Side-chain substitutions in a minibinder against Polyubiquitin-C

The target is Polyubiquitin-C, represented by this sequence: MQIFIYADRTYTIEVEYHDTVAILKEKFYKKTGINCERQRLRLIHRCKQLEDTRSLSEYNINKESTVYLVHTLLSCKKCPGQK

The starting minibinder, our first baseline, is: GPPPSEDDYWEVTIAPMEEDGKLVLPAFIEEYDGDRVTKFNAILRPINNDILEMTIEAKGRPPRIFTLDVPKSEWGNLELLQRLIIEKVEEYEQ

In silico complex, binder last:
């Protein structure tokens, strides 16, 4: 089945319903060269952050579902001028 | 660059999306205090063109509602939203 990963553009990824999120990330890397872990990117579906060990079926991700790819922002807790 | 693992820091992920044609901003917050990680979830929704309503929740704590004075022109300013979210999460912790 095809799903969409929405980021700076929309990517189309071929997956299986029982694939894990880790397998999705691997398929995405093979197609795009984008490494979610190294680039601090998170996958979001229907207001839930996707965890690597869970299957797409556990998140109700089916054909033509959109998954959001977003950067995590870091902020130092004790840095001067924070804000 | 990524912080060292022993430093104290926040990770804030903001995922702008639409719900019934209206903007919604789910946010996922992780607070790192040495080896300890505390997780918070927030959802920001416009009330009007100048105010975002933010609901914060965490495991074992009741949810709380906050308001943010943010003009519509700034709703895409993720650095600003990150700072405001952290301020309210710190308030929620107290």

All structures and binding effects here are model predictions, and experiments might show something different.

We begin with Trp10Ser. In the binder's first strand, Trp10 forms a backbone hydrogen bond with target Ser75 and rests against target Lys77. The predicted effect on binding is unfavorable. Serine keeps the backbone bond but loses the Lys77 contact, while binder Glu31 stops packing against that lysine and binder Asp33 loses its salt bridge to it. The large indole ring probably holds Lys77 where these acidic residues can reach it. Trp10 stays.

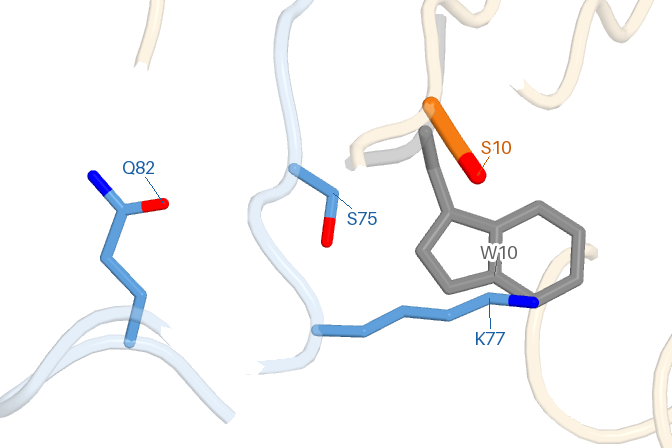
Trp10Ser with target Ser75, Lys77 and Gln82, showing the old side chain in gray, the new one in orange and target residues in blue. Here and below, any dashes link polar atoms that lie close in one sampled model; only those that persist from model to model count as bonds in the text.

Phe28Met alters the binder's third strand, where the phenyl ring lies against target Ile44, Cys47, Lys48 and Gln49. In this variant, predicted recognition of the target is far poorer. No reliable bound arrangement emerges, so there are no new contacts to inspect. Methionine is also hydrophobic, but its flexible chain may be a poor replacement for a flat, rigid ring. The baseline keeps Phe28.

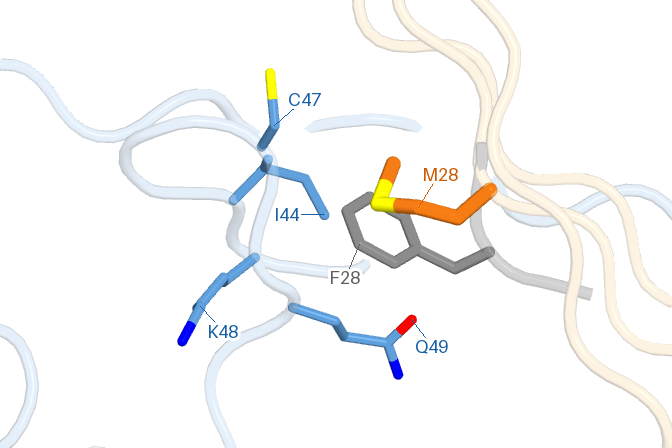
Phe28Met with target Ile44, Cys47, Lys48 and Gln49.

Asp33Lys reverses the charge of a third-strand binder residue that forms a salt bridge with target Lys77. The substitution seems to diminish predicted affinity. The new lysine finds no stable partner on the target, and binder Glu31 no longer packs against Lys77. The likely cost is that an attraction has been replaced by two positive charges near each other, so Asp33 is retained.

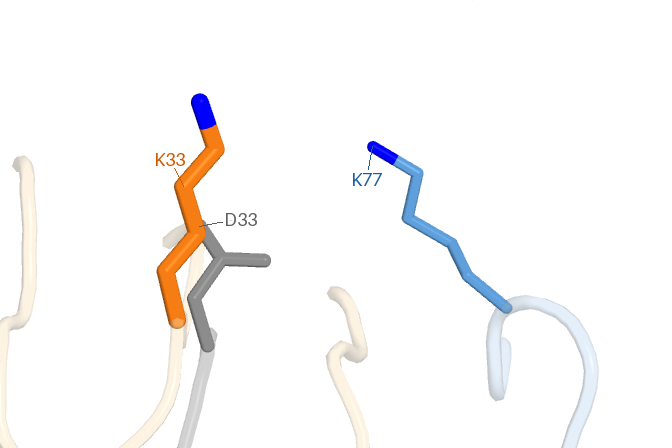
Asp33Lys with target Lys77.

Trp10Gln puts a medium-length polar side chain in place of the binder ring that lies against target Lys77. For target binding, the prediction is unfavorable. The backbone bond to target Ser75 survives, but Lys77 loses the same binder contacts as it does with serine. Binder Gln82 also loses its hydrogen bond to the backbone of target Leu73. Both replacements suggest that the broad surface of tryptophan helps organize this site, and the baseline is unchanged.

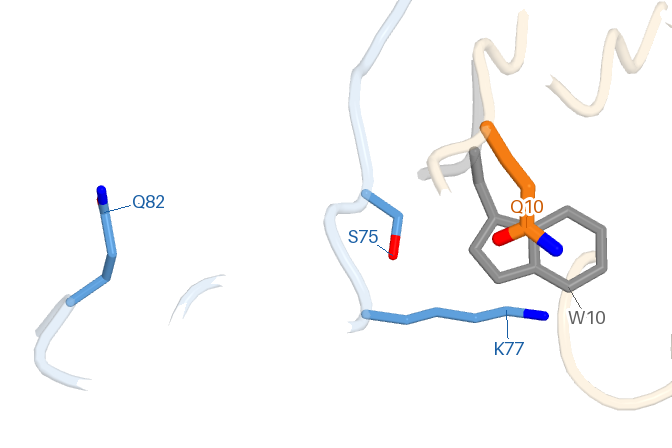
Trp10Gln with target Ser75, Lys77 and Gln82.

Arg83Leu takes us to the binder's first helix, where Arg83 has no persistent contact with the target. Modelled recognition remains about the same. Leucine only grazes target Ser75, probably burying too little surface for its hydrophobicity to matter. The substitution is not carried forward.

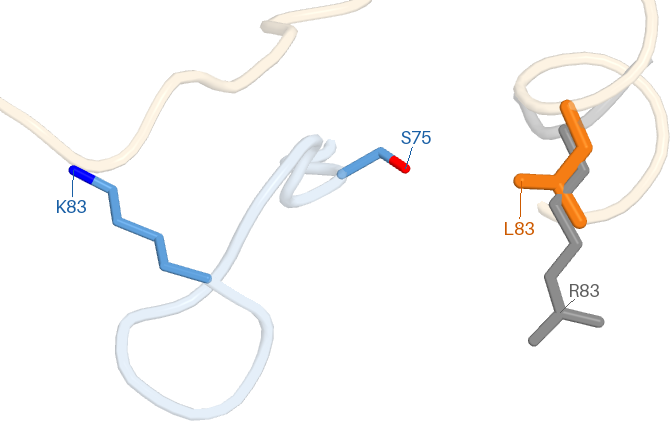
Binder Arg83Leu with target Ser75 and Lys83.

Gln82Ala shortens the neighboring helix residue of the binder, which hydrogen-bonds to the backbone of target Leu73 and Leu74 and leans on Leu73. This seems to leave computed affinity intact. Alanine makes neither bond and only brushes Leu73. The glutamine's bonds may bring little net benefit, since polar groups must give up bonds to water to form them. The baseline stays as it is.

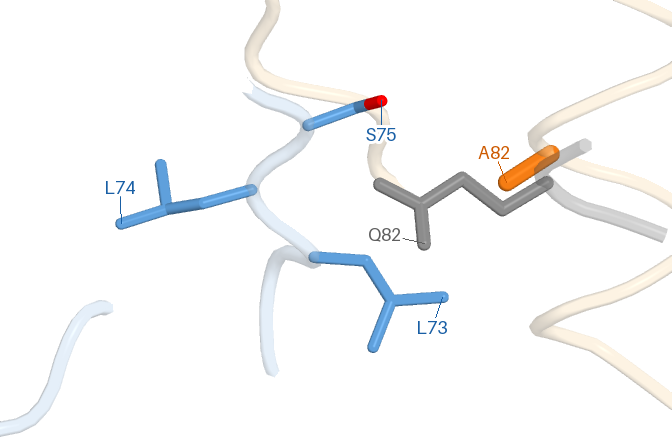
Binder Gln82Ala with target Leu73, Leu74 and Ser75.

Asp8Glu lengthens an acidic side chain in the binder's first strand. Asp8 sits against target Lys77 and shares a backbone hydrogen bond with it. The prediction is essentially no effect on binding. Glutamate keeps those contacts and adds both packing and a salt bridge with target Lys78. An ion pair between two flexible side chains may barely repay the cost of ordering them. The baseline retains Asp8.

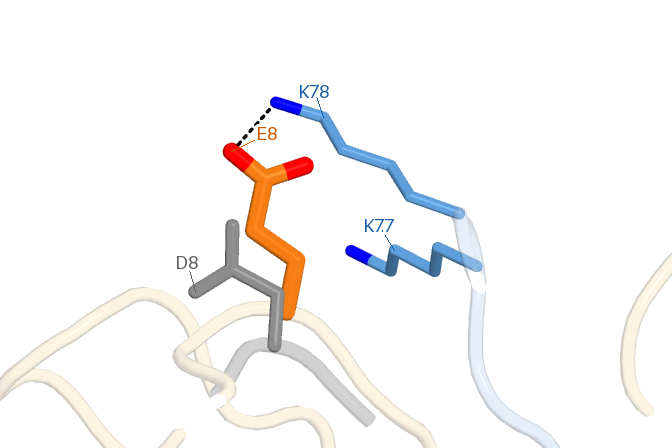
Asp8Glu with target Lys77 and Lys78.

Glu11Asn removes a charge from the same binder strand, where Glu11 forms a salt bridge with target Arg42 and lies against target Thr72 and Leu74. In this variant, recognition of the target is predicted to be intact. Asparagine gives up the salt bridge, keeps the packing and hydrogen-bonds to Thr72. Either the new bond compensates or the bridge is worth little. Glu11 stays.

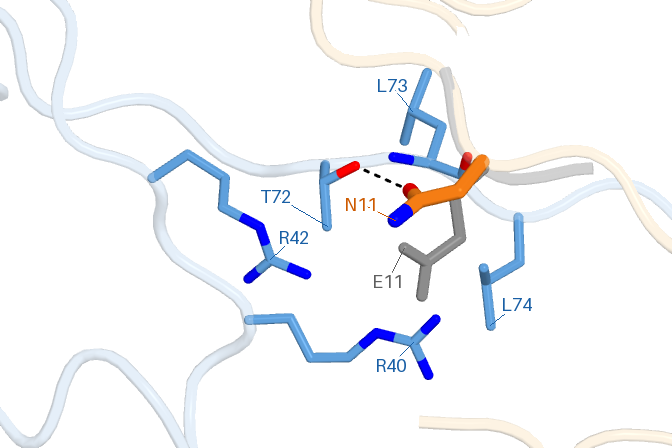
Glu11Asn with target Arg40, Arg42, Thr72, Leu73 and Leu74.

Ile14Tyr places an aromatic ring at a first-strand binder position that makes only glancing contact with target Val70. It seems to diminish predicted affinity greatly. The binder can no longer be placed on the target with confidence, so contacts cannot explain the result. One possibility is that the branched isoleucine supports the strand's shape in a way the bulkier tyrosine cannot. Ile14 is kept.

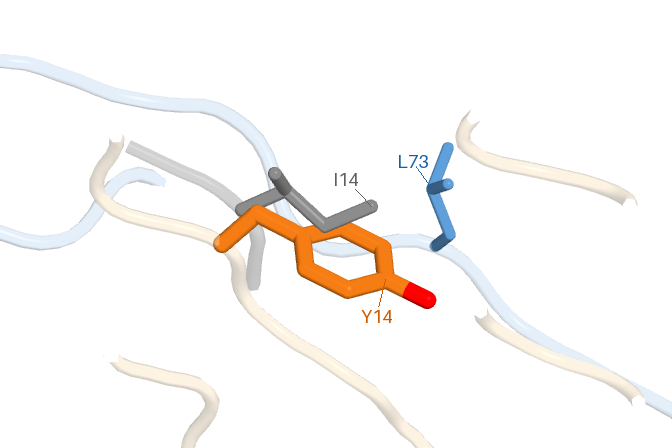
Ile14Tyr with target Leu73.

Arg83Gln offers a neutral polar replacement for the binder's helix arginine, which has no lasting target partner. The computed effect on binding is negligible. Glutamine does not engage the target either. Together with the leucine variant, this suggests that position 83 contributes little to the interface, and the baseline is unchanged.

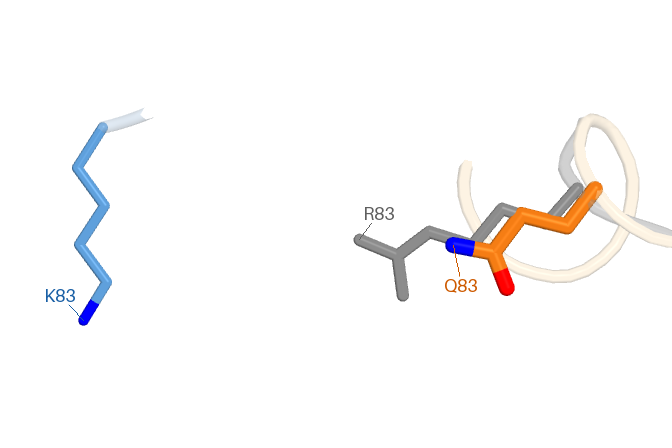
Binder Arg83Gln with target Lys83.

Gly1Leu adds a side chain in the loop at the binder's amino terminus, where glycine just brushes target Leu74. Predicted recognition is much the same in this variant. Leucine makes a backbone hydrogen bond with target Arg38 and rests against target Arg40. Chain ends are often mobile, so pinning this one down may cost as much as the contacts return. We keep Gly1.

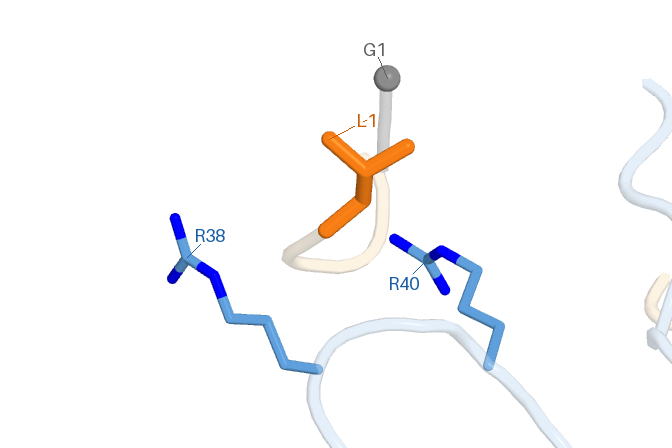
Gly1Leu with target Arg38 and Arg40, with the old binder superimposed on the new pose.

Glu11Gln preserves the length of the binder side chain that pairs with target Arg42 and touches target Thr72 and Leu74, but neutralizes it. This seems to leave modelled affinity intact. Glutamine keeps the packing without the salt bridge, and binder Gln82 loses its bond to the backbone of target Leu74. No new bond compensates here, which suggests that the Arg42 bridge is dispensable. The substitution is not adopted.

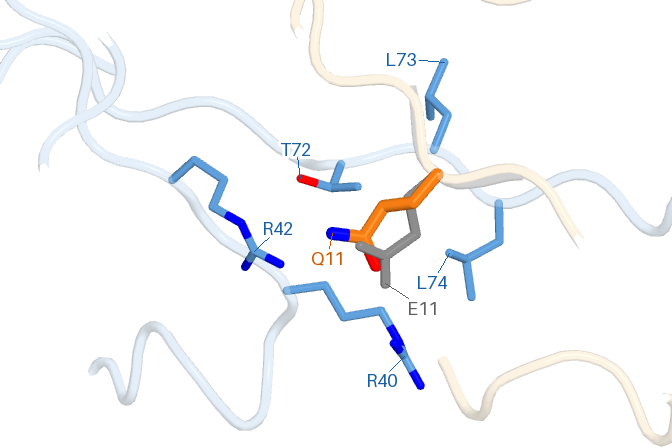
Glu11Gln with target Arg40, Arg42, Thr72, Leu73 and Leu74.

Gln82Lys introduces a longer, positive side chain in the binder's helix, where glutamine touches target Leu73 and bonds to the backbone of target Leu73 and Leu74. The predicted effect on binding is favorable. Lysine keeps the Leu74 bond and lies along both Leu73 and target Ser75. Nearby, target Thr72 gains a hydrogen bond with the backbone of binder Val12 and packs against binder Thr13 instead of Glu11. Those gains also appear in neutral and poorer variants, so the lysine's wider reach along the target strand is the likelier explanation. Gln82Lys becomes part of the baseline.

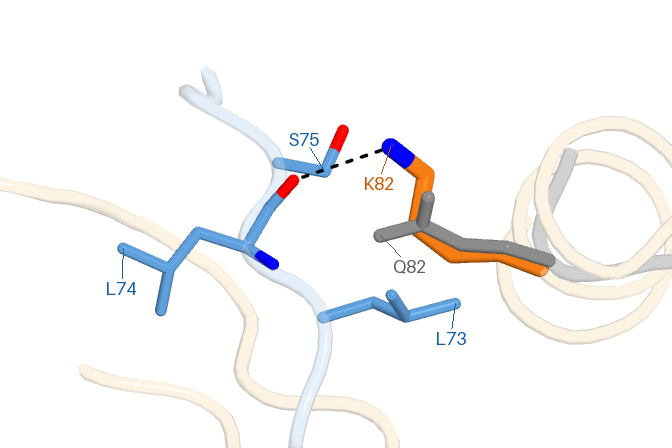
Binder Gln82Lys with target Leu73, Leu74 and Ser75.

Pro16Met, made on this new baseline, changes a binder loop residue that scarcely reaches target Tyr68. In this variant, predicted recognition of the target is better. Methionine also only skims Tyr68. Binder Glu11 regains its contact with target Thr72, binder Val12 and Thr13 lose their recently added ones, and binder Ala15 no longer rests on target Ile44. These shifts do not explain the gain, although removing proline's backbone restraint might let the loop settle more comfortably. The baseline now carries Pro16Met/Gln82Lys.

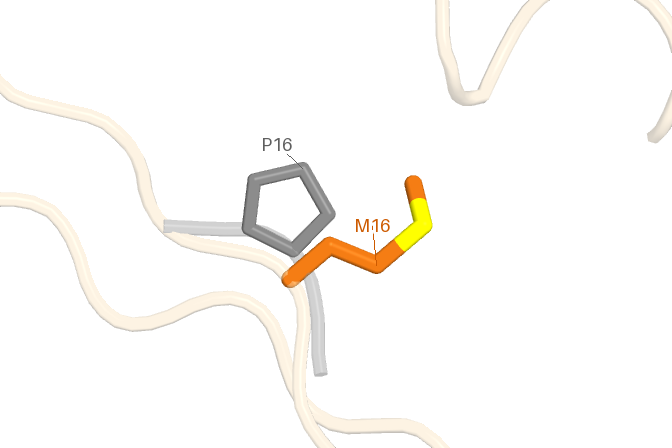
Pro16Met, with no target residue near enough to be drawn.

Phe28Tyr adds a hydroxyl to the binder ring seated against target Ile44, Cys47, Lys48 and Gln49. It seems to diminish computed affinity sharply. Tyrosine still touches Ile44, Lys48 and Gln49, and it hydrogen-bonds to the backbone of Cys47 and Lys48, but the packing against Cys47 is gone. Stripping water from the hydroxyl and making room for it may cost more than the new bonds provide. Phe28 stays.

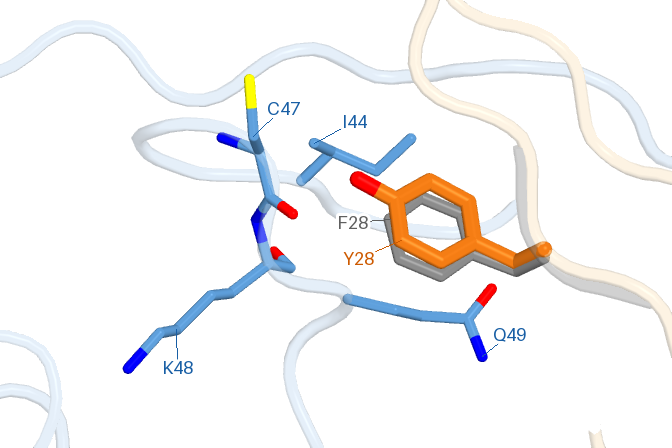
Phe28Tyr with target Ile44, Cys47, Lys48 and Gln49.

Asp8Tyr exchanges an acid for an aromatic residue. In the current baseline, binder Asp8 has a salt bridge with target Lys78 as well as its packing and backbone bond with target Lys77. The prediction is no appreciable effect on binding. Tyrosine keeps the backbone bond and trades the other contacts for packing against Lys78. Aspartate, glutamate and tyrosine all preserve that bond, which may be what matters here. The baseline is unchanged.

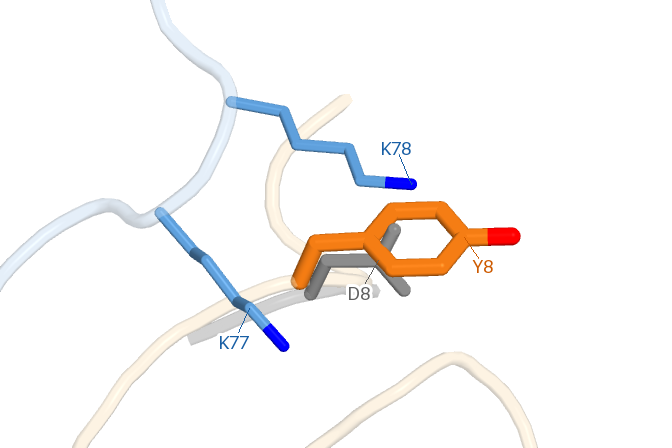
Asp8Tyr with target Lys77 and Lys78.

Phe28Asn puts a small amide in place of the binder ring that covers target Ile44, Cys47, Lys48 and Gln49. Modelled recognition in this variant is far poorer. Asparagine reaches only Gln49, leaving the rest of the patch without its partner. Taken with methionine and tyrosine, this suggests that the site needs both the shape and the nonpolar character of phenylalanine, which is retained.

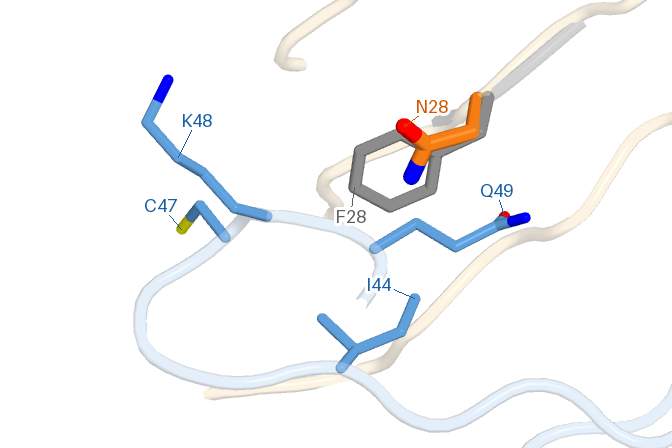
Phe28Asn with target Ile44, Cys47, Lys48 and Gln49.

Ile86Leu moves a side-chain branch in the binder's first helix, at a residue in faint contact with target Ser75. It seems to leave predicted affinity intact. Leucine touches Ser75 just as lightly, so the target probably sees little difference between the two isomers. We keep Ile86.

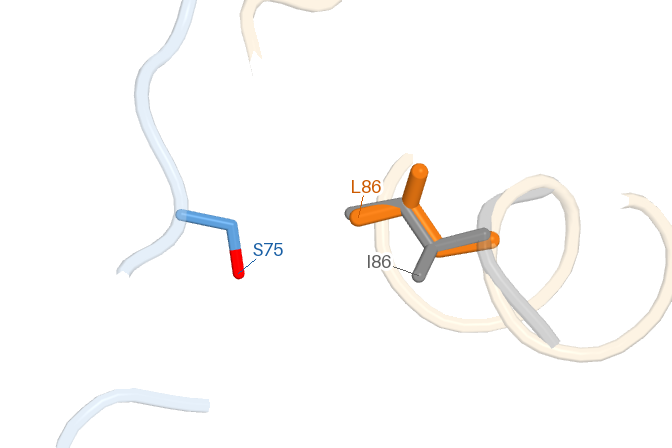
Ile86Leu with target Ser75.

Glu11Asp shortens the binder acid that pairs with target Arg42 and rests on target Thr72 and Leu74. The expected effect on binding is negligible. Aspartate keeps these contacts and adds a salt bridge with target Arg40. Neither removing nor adding ion pairs at this position shifts the prediction much, perhaps because water competes well for the charges. Glu11 remains.

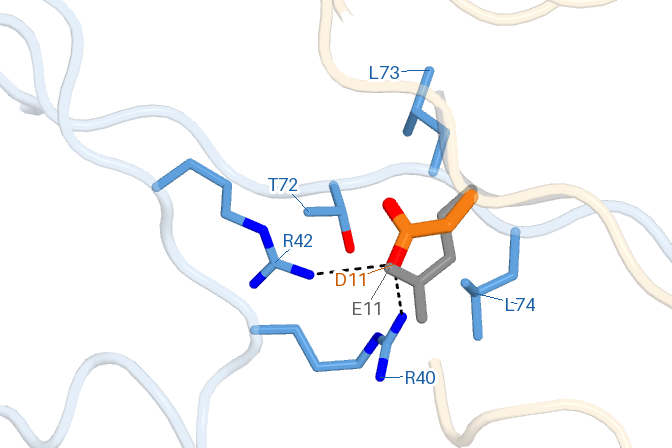
Glu11Asp with target Arg40, Arg42, Thr72, Leu73 and Leu74.

The best design of the series is Pro16Met/Gln82Lys, which is predicted to bind far better than the starting design. Its sequence is: GPPPSEDDYWEVTIAMMEEDGKLVLPAFIEEYDGDRVTKFNAILRPINNDILEMTIEAKGRPPRIFTLDVPKSEWGNLELLKRLIIEKVEEYEQ

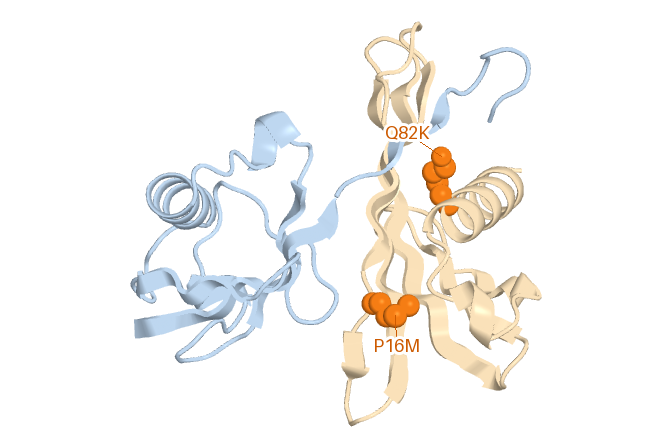
The final complex, with the target in pale blue, the binder in pale orange and the side chains of binder Met16 and Lys82 as orange spheres.

Against this target, the predictions favor a binder strand that pairs with the target's backbone, joining binder positions 8, 10 and 12 to target Lys77, Ser75 and Leu73. Two groups of side chains appear to carry much of the rest. Binder position 28 needs a nonpolar ring against target Ile44 and Cys47 to Gln49, with phenylalanine far ahead of every alternative tried. Target Lys77 is best served by the large ring of binder Trp10 and the negative charge of binder Asp33, with binder Glu31 alongside. The predictions also favor lysine at binder position 82, reaching along target Leu73 to Ser75, and methionine over proline at binder position 16, for reasons the contacts leave open.

The binder changes to avoid, on these predictions, are methionine, tyrosine or asparagine at 28, smaller polar residues at 10, a positive charge at 33, and tyrosine in place of Ile14. Binder positions 1, 8, 11, 83 and 86 tolerate the substitutions tried, but extra salt bridges at 8 and 11 bring no clear gain in predicted affinity.